Interviewer: What is the target?

Designer: NhaP2, a K+/H+ antiporter from Pseudomonas, possibly just one domain of it. The site spans helical residues, a strand and the loop leading into it. The structures and outcomes we discuss come from a structural model, so they are likely but unverified predictions.

Interviewer: The target sequence is: MFSQAPQRGLDLRFFGDFVLEGDAQLGAVSALYGLKLEGIDPDMPLSRFITQKVGGAPVVGDQVEWNNTIWTVAVMDGNKIGKVGVRFPEGSRPGPGLFL

The starting antibody Fv, numbered sequentially along each chain, is: VH: EVQLVESGPALVKPTQTLTLTCSFSGFPLNTGDVAISWIRQPPGKALEWLALIKEDDSVNYITYSSSLKTRLTISKDTSKSQVVLTMTNMDPVDTATYYCARTERLDDDELPGFDLWGRGTLVTVSS VL: QPVLTQPPSASGTPGQRVTISCSGSSSNFGRLVVSWYQQVPGTAPKLLIYGNSKRHSGVPDRFSGSKSATSASLAISGLQSEDEADYYCAAGGRGTWRGPVFGGGTKLTVL

In silico complex, binder last:
């Protein structure tokens, strides 16, 4: 399971509504949250997508705004993004059934 | 023609939120090769980088100073050619001149530093 | 606590060459990229040198930068009275957009 609410020691104000694994594929993430994935390889890991936009070594707290959603580097695993926090804009949050 | 202009309050009380606006002109901020940063300088002290925003293919990359990241938010309004910084819970030690500055990548492998600066705006935090 | 170590002051007479040093306390300094800024009091900083040794457009060639594994230097040859200013080194990761760490600055006096 690659989507879950933030837990233990994470600053929820900073990391958002959910925490995803960095290896989650953009196609699956987009389908899960109903996001538009245009012109981007659906097999691309979330970690690689964010790293490409950073253009260098990511750090915890780096953010990408994409699909009107904020994607925050929550945990690094070596030089790779291990976990990503997701924060949706008010009124765009997935329904409660997606939190199971 | 190419310029940056900072605006915001000159005086802020402790605990208040500071909002600063950087108006930019003469260049686009959506090519992936240009970024806007905020940098501050307390009176008589060294420069301190605070935050950066860059846009590439309708995706914004945002990064913050590690020590201040819980207090900072940077955003942009492309329709107004503005970059906005907010800083929460202001304290007298945050008294500084606040600059916005540009980085433009000219070489494939290296960034040229802050090649364009605004004139700065002094923010005093006092009771 | 300074970010990078610079001498707090330097001085020279017109026509002389002055060197301002910048050293990092970390063994990682050799991997960092250095830039240099001039700040005339009451004005915004101005980029002089980037990429360790590349001169920014419009900067006179009497300004030069160099870097080793442990330190960096800004050299000003043919010193002029308008060179009287504060000078800051800055160091950051190669290719990163994240802002650099700034040195404490050096006040250059032209005698």

Which target residues form the site?

Designer: R13, F14 and Q52 to V54 in helices, G55, G56 and V59 in the loop, and D62 to W66 on the strand. Each step is compared with the reference, the best design so far.

Interviewer: Assess whether heavy S to G at position 58 damages predicted binding.

Designer: It does, badly. Heavy S58, in CDR-H2, only grazes target E65, yet with glycine the model cannot settle on a pose. Glycine's flexibility may loosen the loop.

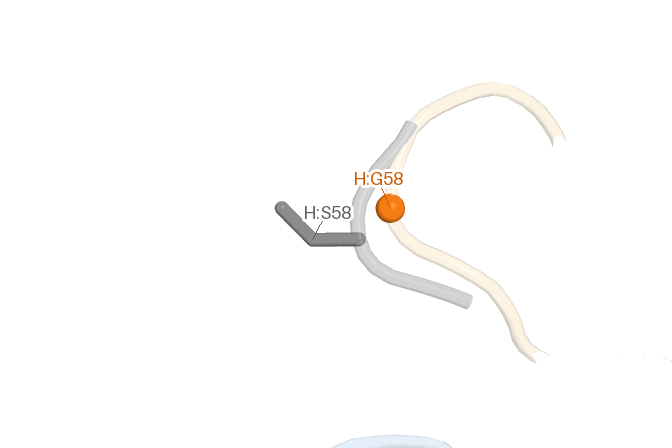
Heavy S to G at position 58, with no target residue near enough to draw; close-ups show old side chains gray, new ones orange and target residues blue. The close-ups each come from a single predicted structure, whose polar contacts are dashed; a bond that most other predictions lack is treated as absent in the text.

Interviewer: Would light R to S at position 98 help or hurt?

Designer: Hurt, severely, in the prediction. Light R98, in CDR-L3, rests against target V59 and forms a salt bridge with target D62. Serine lacks both the reach and the charge, which probably explains why no reliable pose emerges.

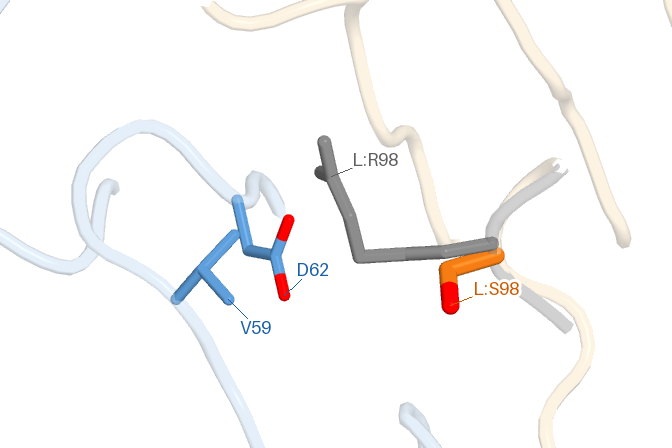
Light R to S at position 98, with target V59 and D62.

Interviewer: Should I expect heavy S to G at position 58, with light S to N at 53 and G to E at 93, to leave binding intact or change it?

Designer: Expect a change, much for the worse. Neither light residue has a steady target contact beforehand, and the pose becomes uncertain. The heavy glycine alone could account for that.

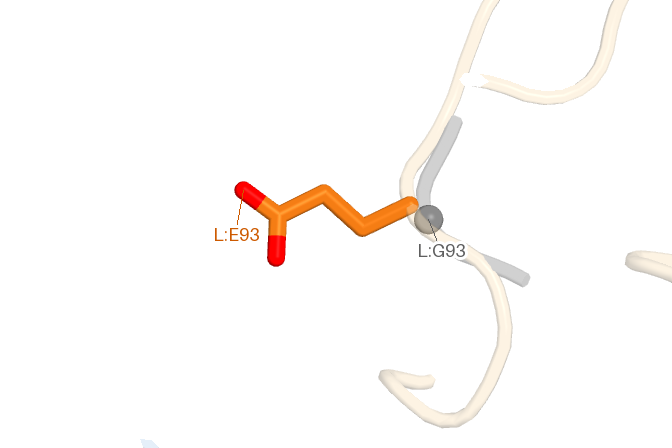
Light G to E at position 93, with no target residue in range.

Interviewer: Would ordering heavy S to G at position 58, with light G to S at 92 and R to K at 94, give me a better binder?

Designer: No, a worse one is predicted. These CDR-L3 residues start without lasting target contacts, and the pose is again unresolved. The drop is smaller than with glycine alone, for no visible reason.

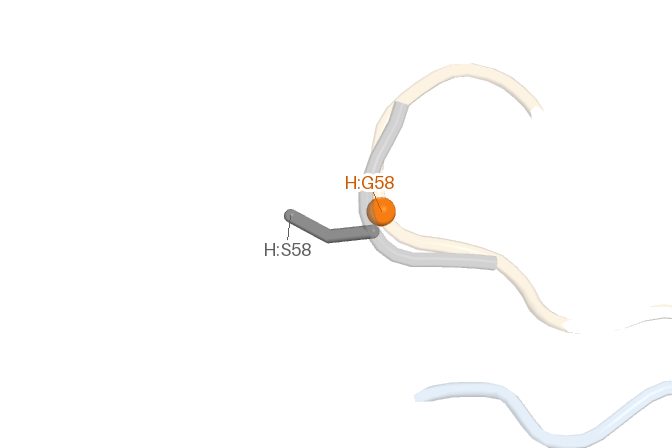
Heavy S to G at position 58, with no target residue nearby.

Interviewer: Assess whether heavy V to A at position 59 damages binding.

Designer: It doesn't; predicted binding improves, and this becomes the reference. The CDR-H2 valine sits against target F49, K53, V64 and W66, while alanine keeps only K53 and W66. However, heavy K54 and light W97 gain hydrogen bonds to the backbone of target V54, and light G95 gains a backbone bond with target A57. The smaller side chain may let the neighbouring loops seat better.

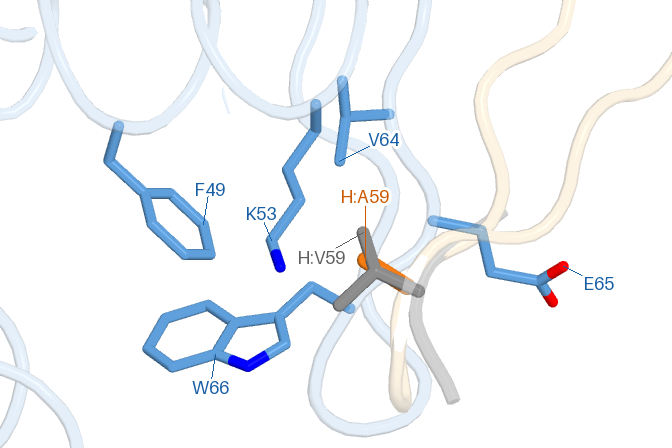
Heavy V to A at position 59, with target F49, K53, V64, E65 and W66.

Interviewer: Would heavy S to G at position 58 and A to V at 59, with light G to E at 93, help or hurt?

Designer: Hurt a great deal, the model says. Heavy S58's light touch on target E65 and W66 and the alanine's packing give way to an uncertain pose. Both heavy edits have been unfavorable separately, so this says little about the glutamate.

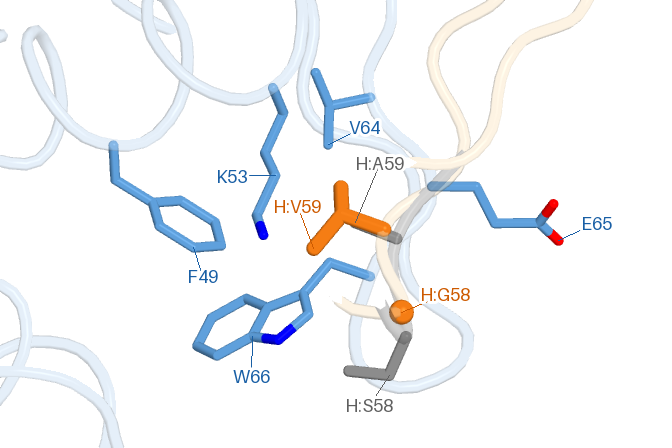
Heavy S to G at position 58 and A to V at 59, with target K53, V64 and W66.

Interviewer: Should I expect heavy D to E at position 57 to change binding?

Designer: Expect it to stay about the same. In the reference, heavy D57 just brushes target K53. The longer glutamate forms a salt bridge with it, but exposed charge pairs often gain little over contact with water. The reference keeps aspartate.

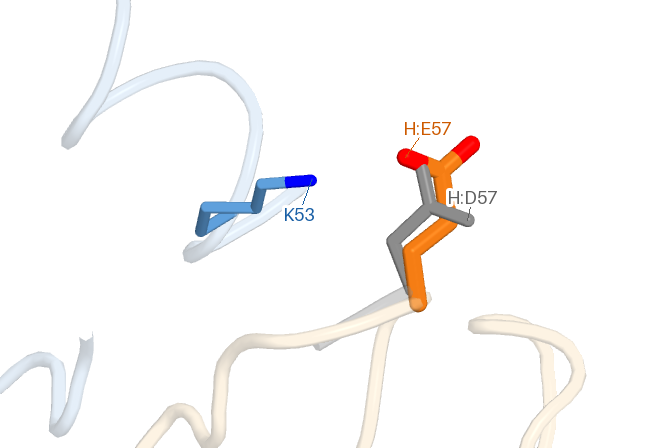
Heavy D to E at position 57, with target K53.

Interviewer: Would ordering heavy A to W at position 59 give me a better binder?

Designer: No, a far worse one, by prediction. Tryptophan adds target V64 to alanine's contacts, but heavy K54 loses its hydrogen bonds to the backbone of target K53 and V54, and heavy D56 stops packing against K53. The bulky ring probably props the loop away.

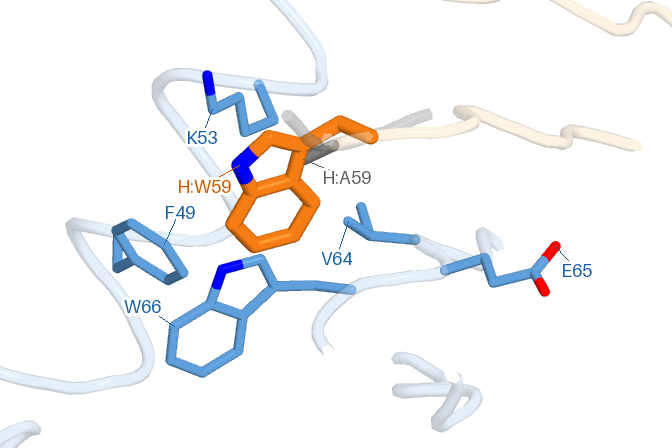
Heavy A to W at position 59, with target F49, K53, V64 and W66.

Interviewer: Assess whether heavy S to G at position 58, A to V at 59 and P to L at 112 damage binding.

Designer: They do; predicted binding suffers greatly. Heavy P112, in CDR-H3, has no stable target contact to lose, and the variant has no dependable pose. The CDR-H2 edits beside target W66 are the likelier cause.

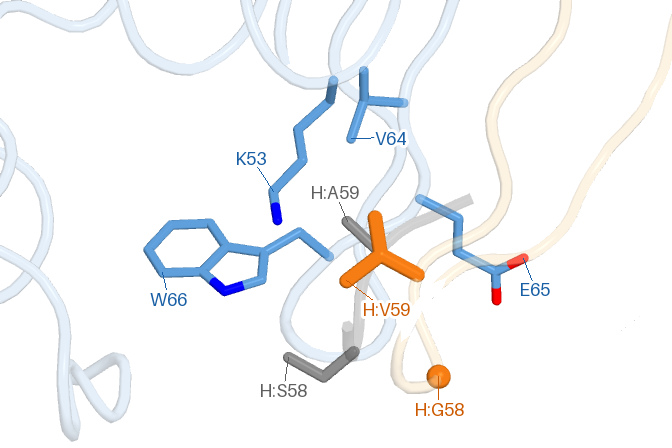
Heavy S to G at position 58 and A to V at 59, with target K53, V64, E65 and W66.

Interviewer: Would heavy S to G at position 58 alone help or hurt, now that alanine is next door?

Designer: Hurt, and the predicted loss is large. The serine only skims target E65 and W66, but the pose is undefined without it. That again suggests a role in loop shape.

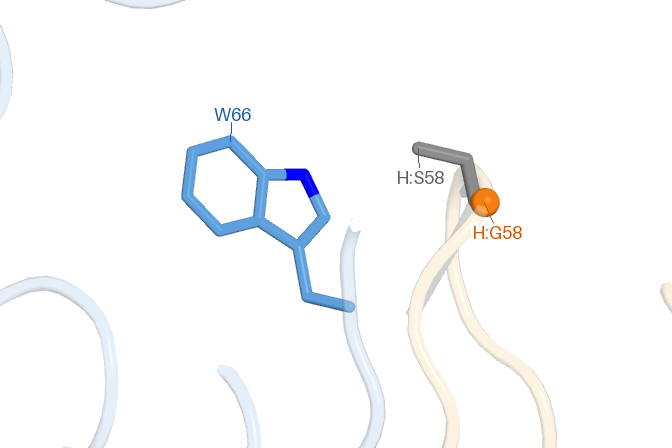
Heavy S to G at position 58, with target W66.

Interviewer: Should I expect heavy P to K at position 112, with light G to S at 92 and G to E at 93, to change binding?

Designer: Yes, for the better in the model, and all three enter the reference. None of these CDR3 positions holds a steady target contact before or after. Elsewhere, the backbone of heavy K69 gains a hydrogen bond to target R13, while light G95 loses its bond with target A57. The effect may be indirect, through loop shape, and no single edit can be credited.

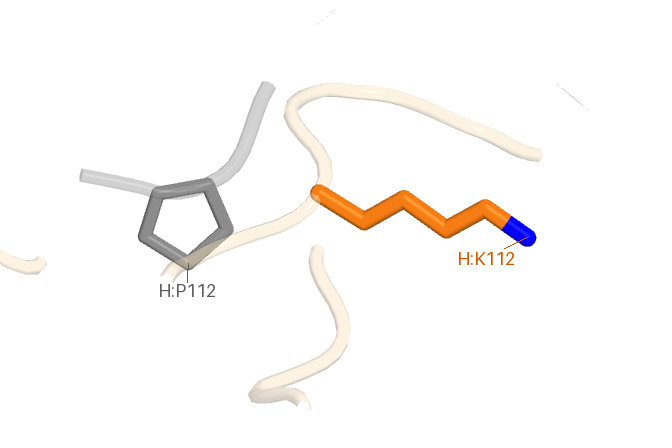
Heavy P to K at position 112, with no target residue in range.

Interviewer: Would ordering heavy D to N at position 56, N to R at 60 and Y to R at 61 give me a better binder?

Designer: No, it is predicted to be much worse. In the reference, heavy D56 holds target K53, heavy N60 hydrogen-bonds to target E65, and heavy Y61 packs against target V54 and bonds to D62. The arginines form salt bridges with E65 and D62, but the pose changes. Position 60's backbone pairs with target Q63 instead of E65, and the asparagine hardly reaches K53. Matching charges apparently cannot make up for the shifted fit.

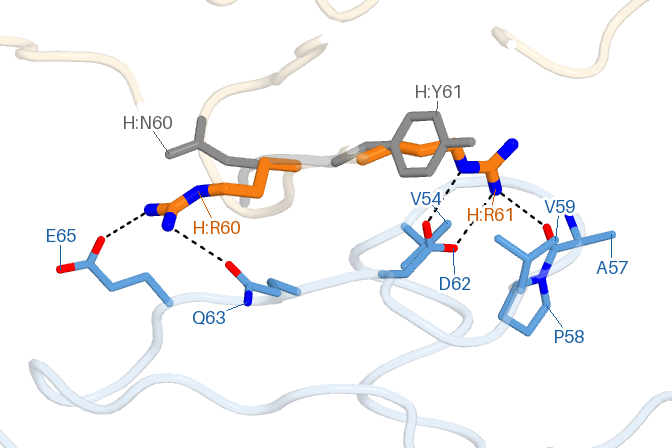
Heavy N to R at position 60 and Y to R at 61, with target V54, A57, V59, D62, Q63 and E65.

Interviewer: Assess whether heavy D to M at position 56, A to S at 59 and Y to F at 61 damage binding.

Designer: They do, heavily, in the model. Methionine still packs against target K53 but loses the hydrogen bond, serine keeps only target W66, and phenylalanine lacks the hydroxyl that bonds to target D62. Heavy K54 also releases the target backbone. New contacts with target Q63 and A57 apparently don't compensate, and the blame can't be divided.

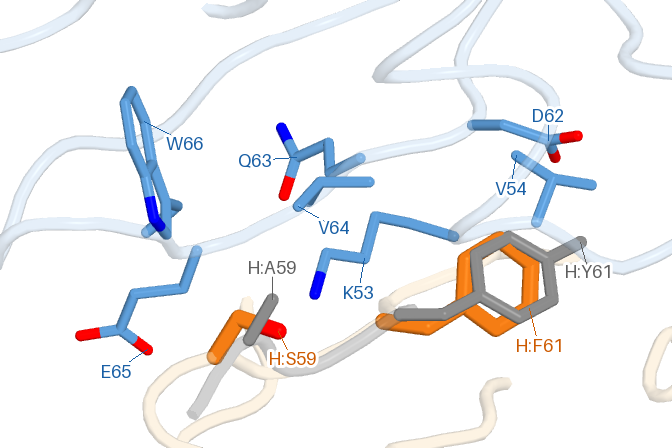
Heavy A to S at position 59 and Y to F at 61, with target K53, V54, D62 and W66.

Interviewer: Would heavy A to V at position 59, with light H to P at 56 and W to F at 97, help or hurt?

Designer: Hurt, the prediction says. Valine regains target F49 and V64, and heavy D56 forms a salt bridge with target K53, but heavy K69 loses its bond to target R13. Light position 56 stays out of contact, and light 97 goes from brushing target V54 and G55 to V54 alone. Valine's earlier showing makes it a suspect, though it isn't isolated here.

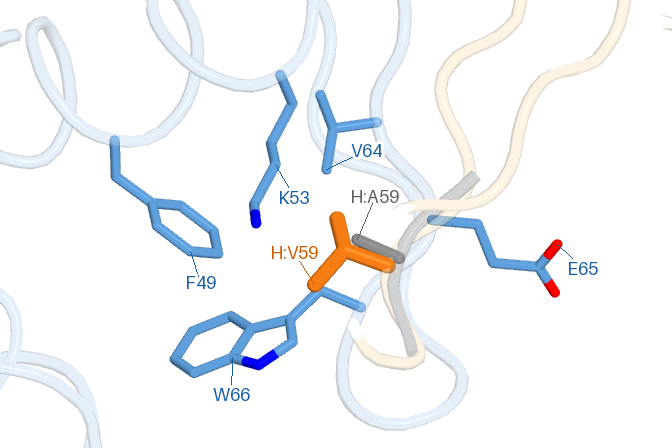
Heavy A to V at position 59, with target F49, K53, V64 and W66.

Interviewer: Should I expect heavy N to Y at position 60 to change binding?

Designer: No, expect it to remain essentially intact. Tyrosine trades a side-chain hydrogen bond to target E65 for packing and keeps the backbone pairing, which may be what matters. Heavy D56 gains a salt bridge to target K53, while heavy K69's bond to target R13 goes. The reference keeps asparagine.

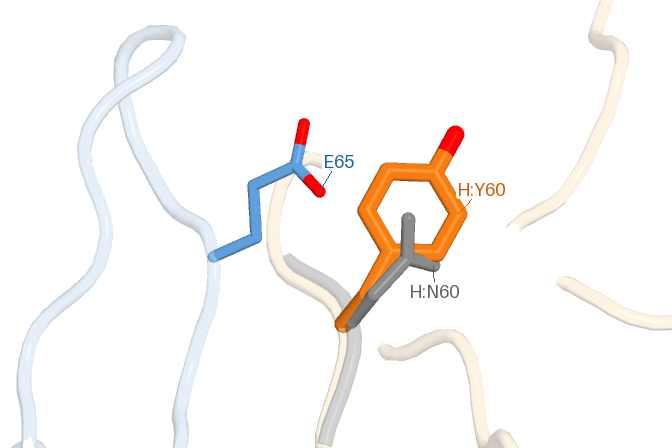
Heavy N to Y at position 60, with target E65.

Interviewer: Would ordering light W to S at position 97 give me a better binder?

Designer: No, the modelled binder is far worse. The tryptophan only grazes target V54 and G55, and serine still grazes V54. Yet heavy K54 and K69 lose their hydrogen bonds to target K53 and R13, so the large ring may brace the interface.

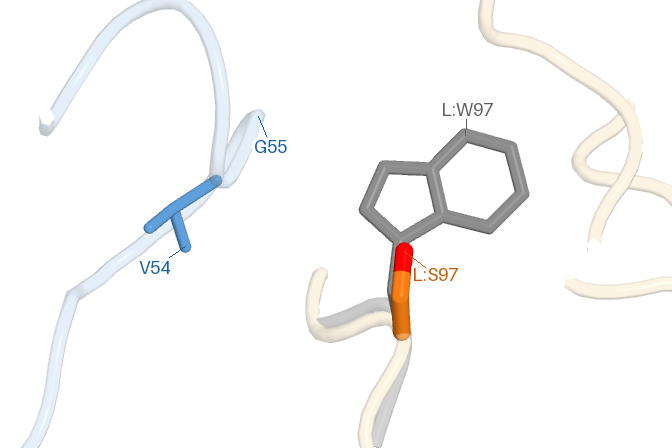
Light W to S at position 97, with target V54 and G55.

Interviewer: Assess whether light R to I at position 98 damages binding.

Designer: It does; predicted binding falls sharply, with no trustworthy pose. Isoleucine could suit target V59 but cannot replace the salt bridge to target D62. As with serine, the long charged side chain seems to be what is missed.

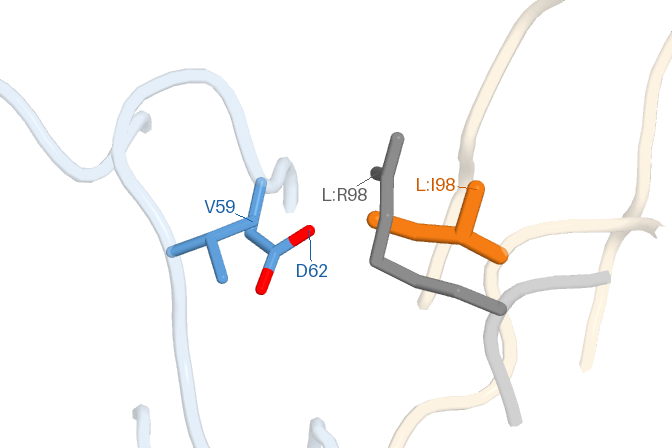
Light R to I at position 98, with target V59 and D62.

Interviewer: Would heavy K to L at position 54, D to S at 56 and A to L at 59 help or hurt?

Designer: Hurt, by a wide predicted margin. All three original residues contact target K53, and the variant finds no settled pose. Leucine at 54 cannot make lysine's hydrogen bond, and leucine at 59 may crowd target W66, but the effects can't be separated.

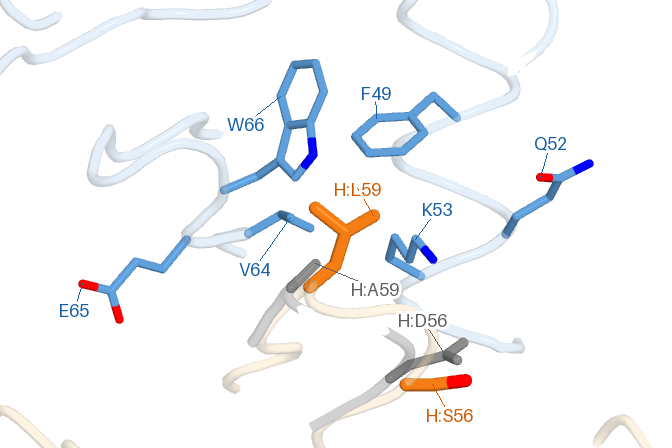
Heavy D to S at position 56 and A to L at 59, with target F49, K53, V64 and W66.

Interviewer: Which design is best overall?

Designer: The one carrying heavy V to A at position 59 and P to K at 112, with light G to S at 92 and G to E at 93. It is predicted to bind far better than the start, with a confidently modelled interface.

Its sequence is: VH: EVQLVESGPALVKPTQTLTLTCSFSGFPLNTGDVAISWIRQPPGKALEWLALIKEDDSANYITYSSSLKTRLTISKDTSKSQVVLTMTNMDPVDTATYYCARTERLDDDELKGFDLWGRGTLVTVSS VL: QPVLTQPPSASGTPGQRVTISCSGSSSNFGRLVVSWYQQVPGTAPKLLIYGNSKRHSGVPDRFSGSKSATSASLAISGLQSEDEADYYCAASERGTWRGPVFGGGTKLTVL

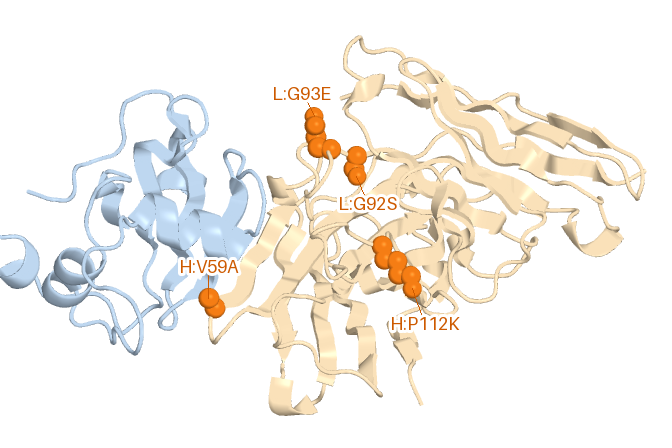
The final complex, with the target pale blue, the binder pale orange and side chains that differ from the start as orange spheres.

Interviewer: What does this target want from a binder?

Designer: The predictions favor a heavy chain that pairs with the target strand, through the backbone of position 60 at E65 and position 62 at Q63. Target D62 is met by light R98's charge and the hydroxyls of heavy Y61 and T63. Heavy K54 and D56 hydrogen-bond to target K53, and heavy K69 reaches target R13 and F14.

Heavy 59 does best small and nonpolar against target K53 and W66, while heavy 57 accepts either acid and heavy 60 asparagine or tyrosine. The predictions favor keeping heavy S58 and light W97 despite their faint contacts. They disfavor glycine at heavy 58, bulk at heavy 59, uncharged replacements for light R98, and added salt bridges that come with a shifted strand pairing.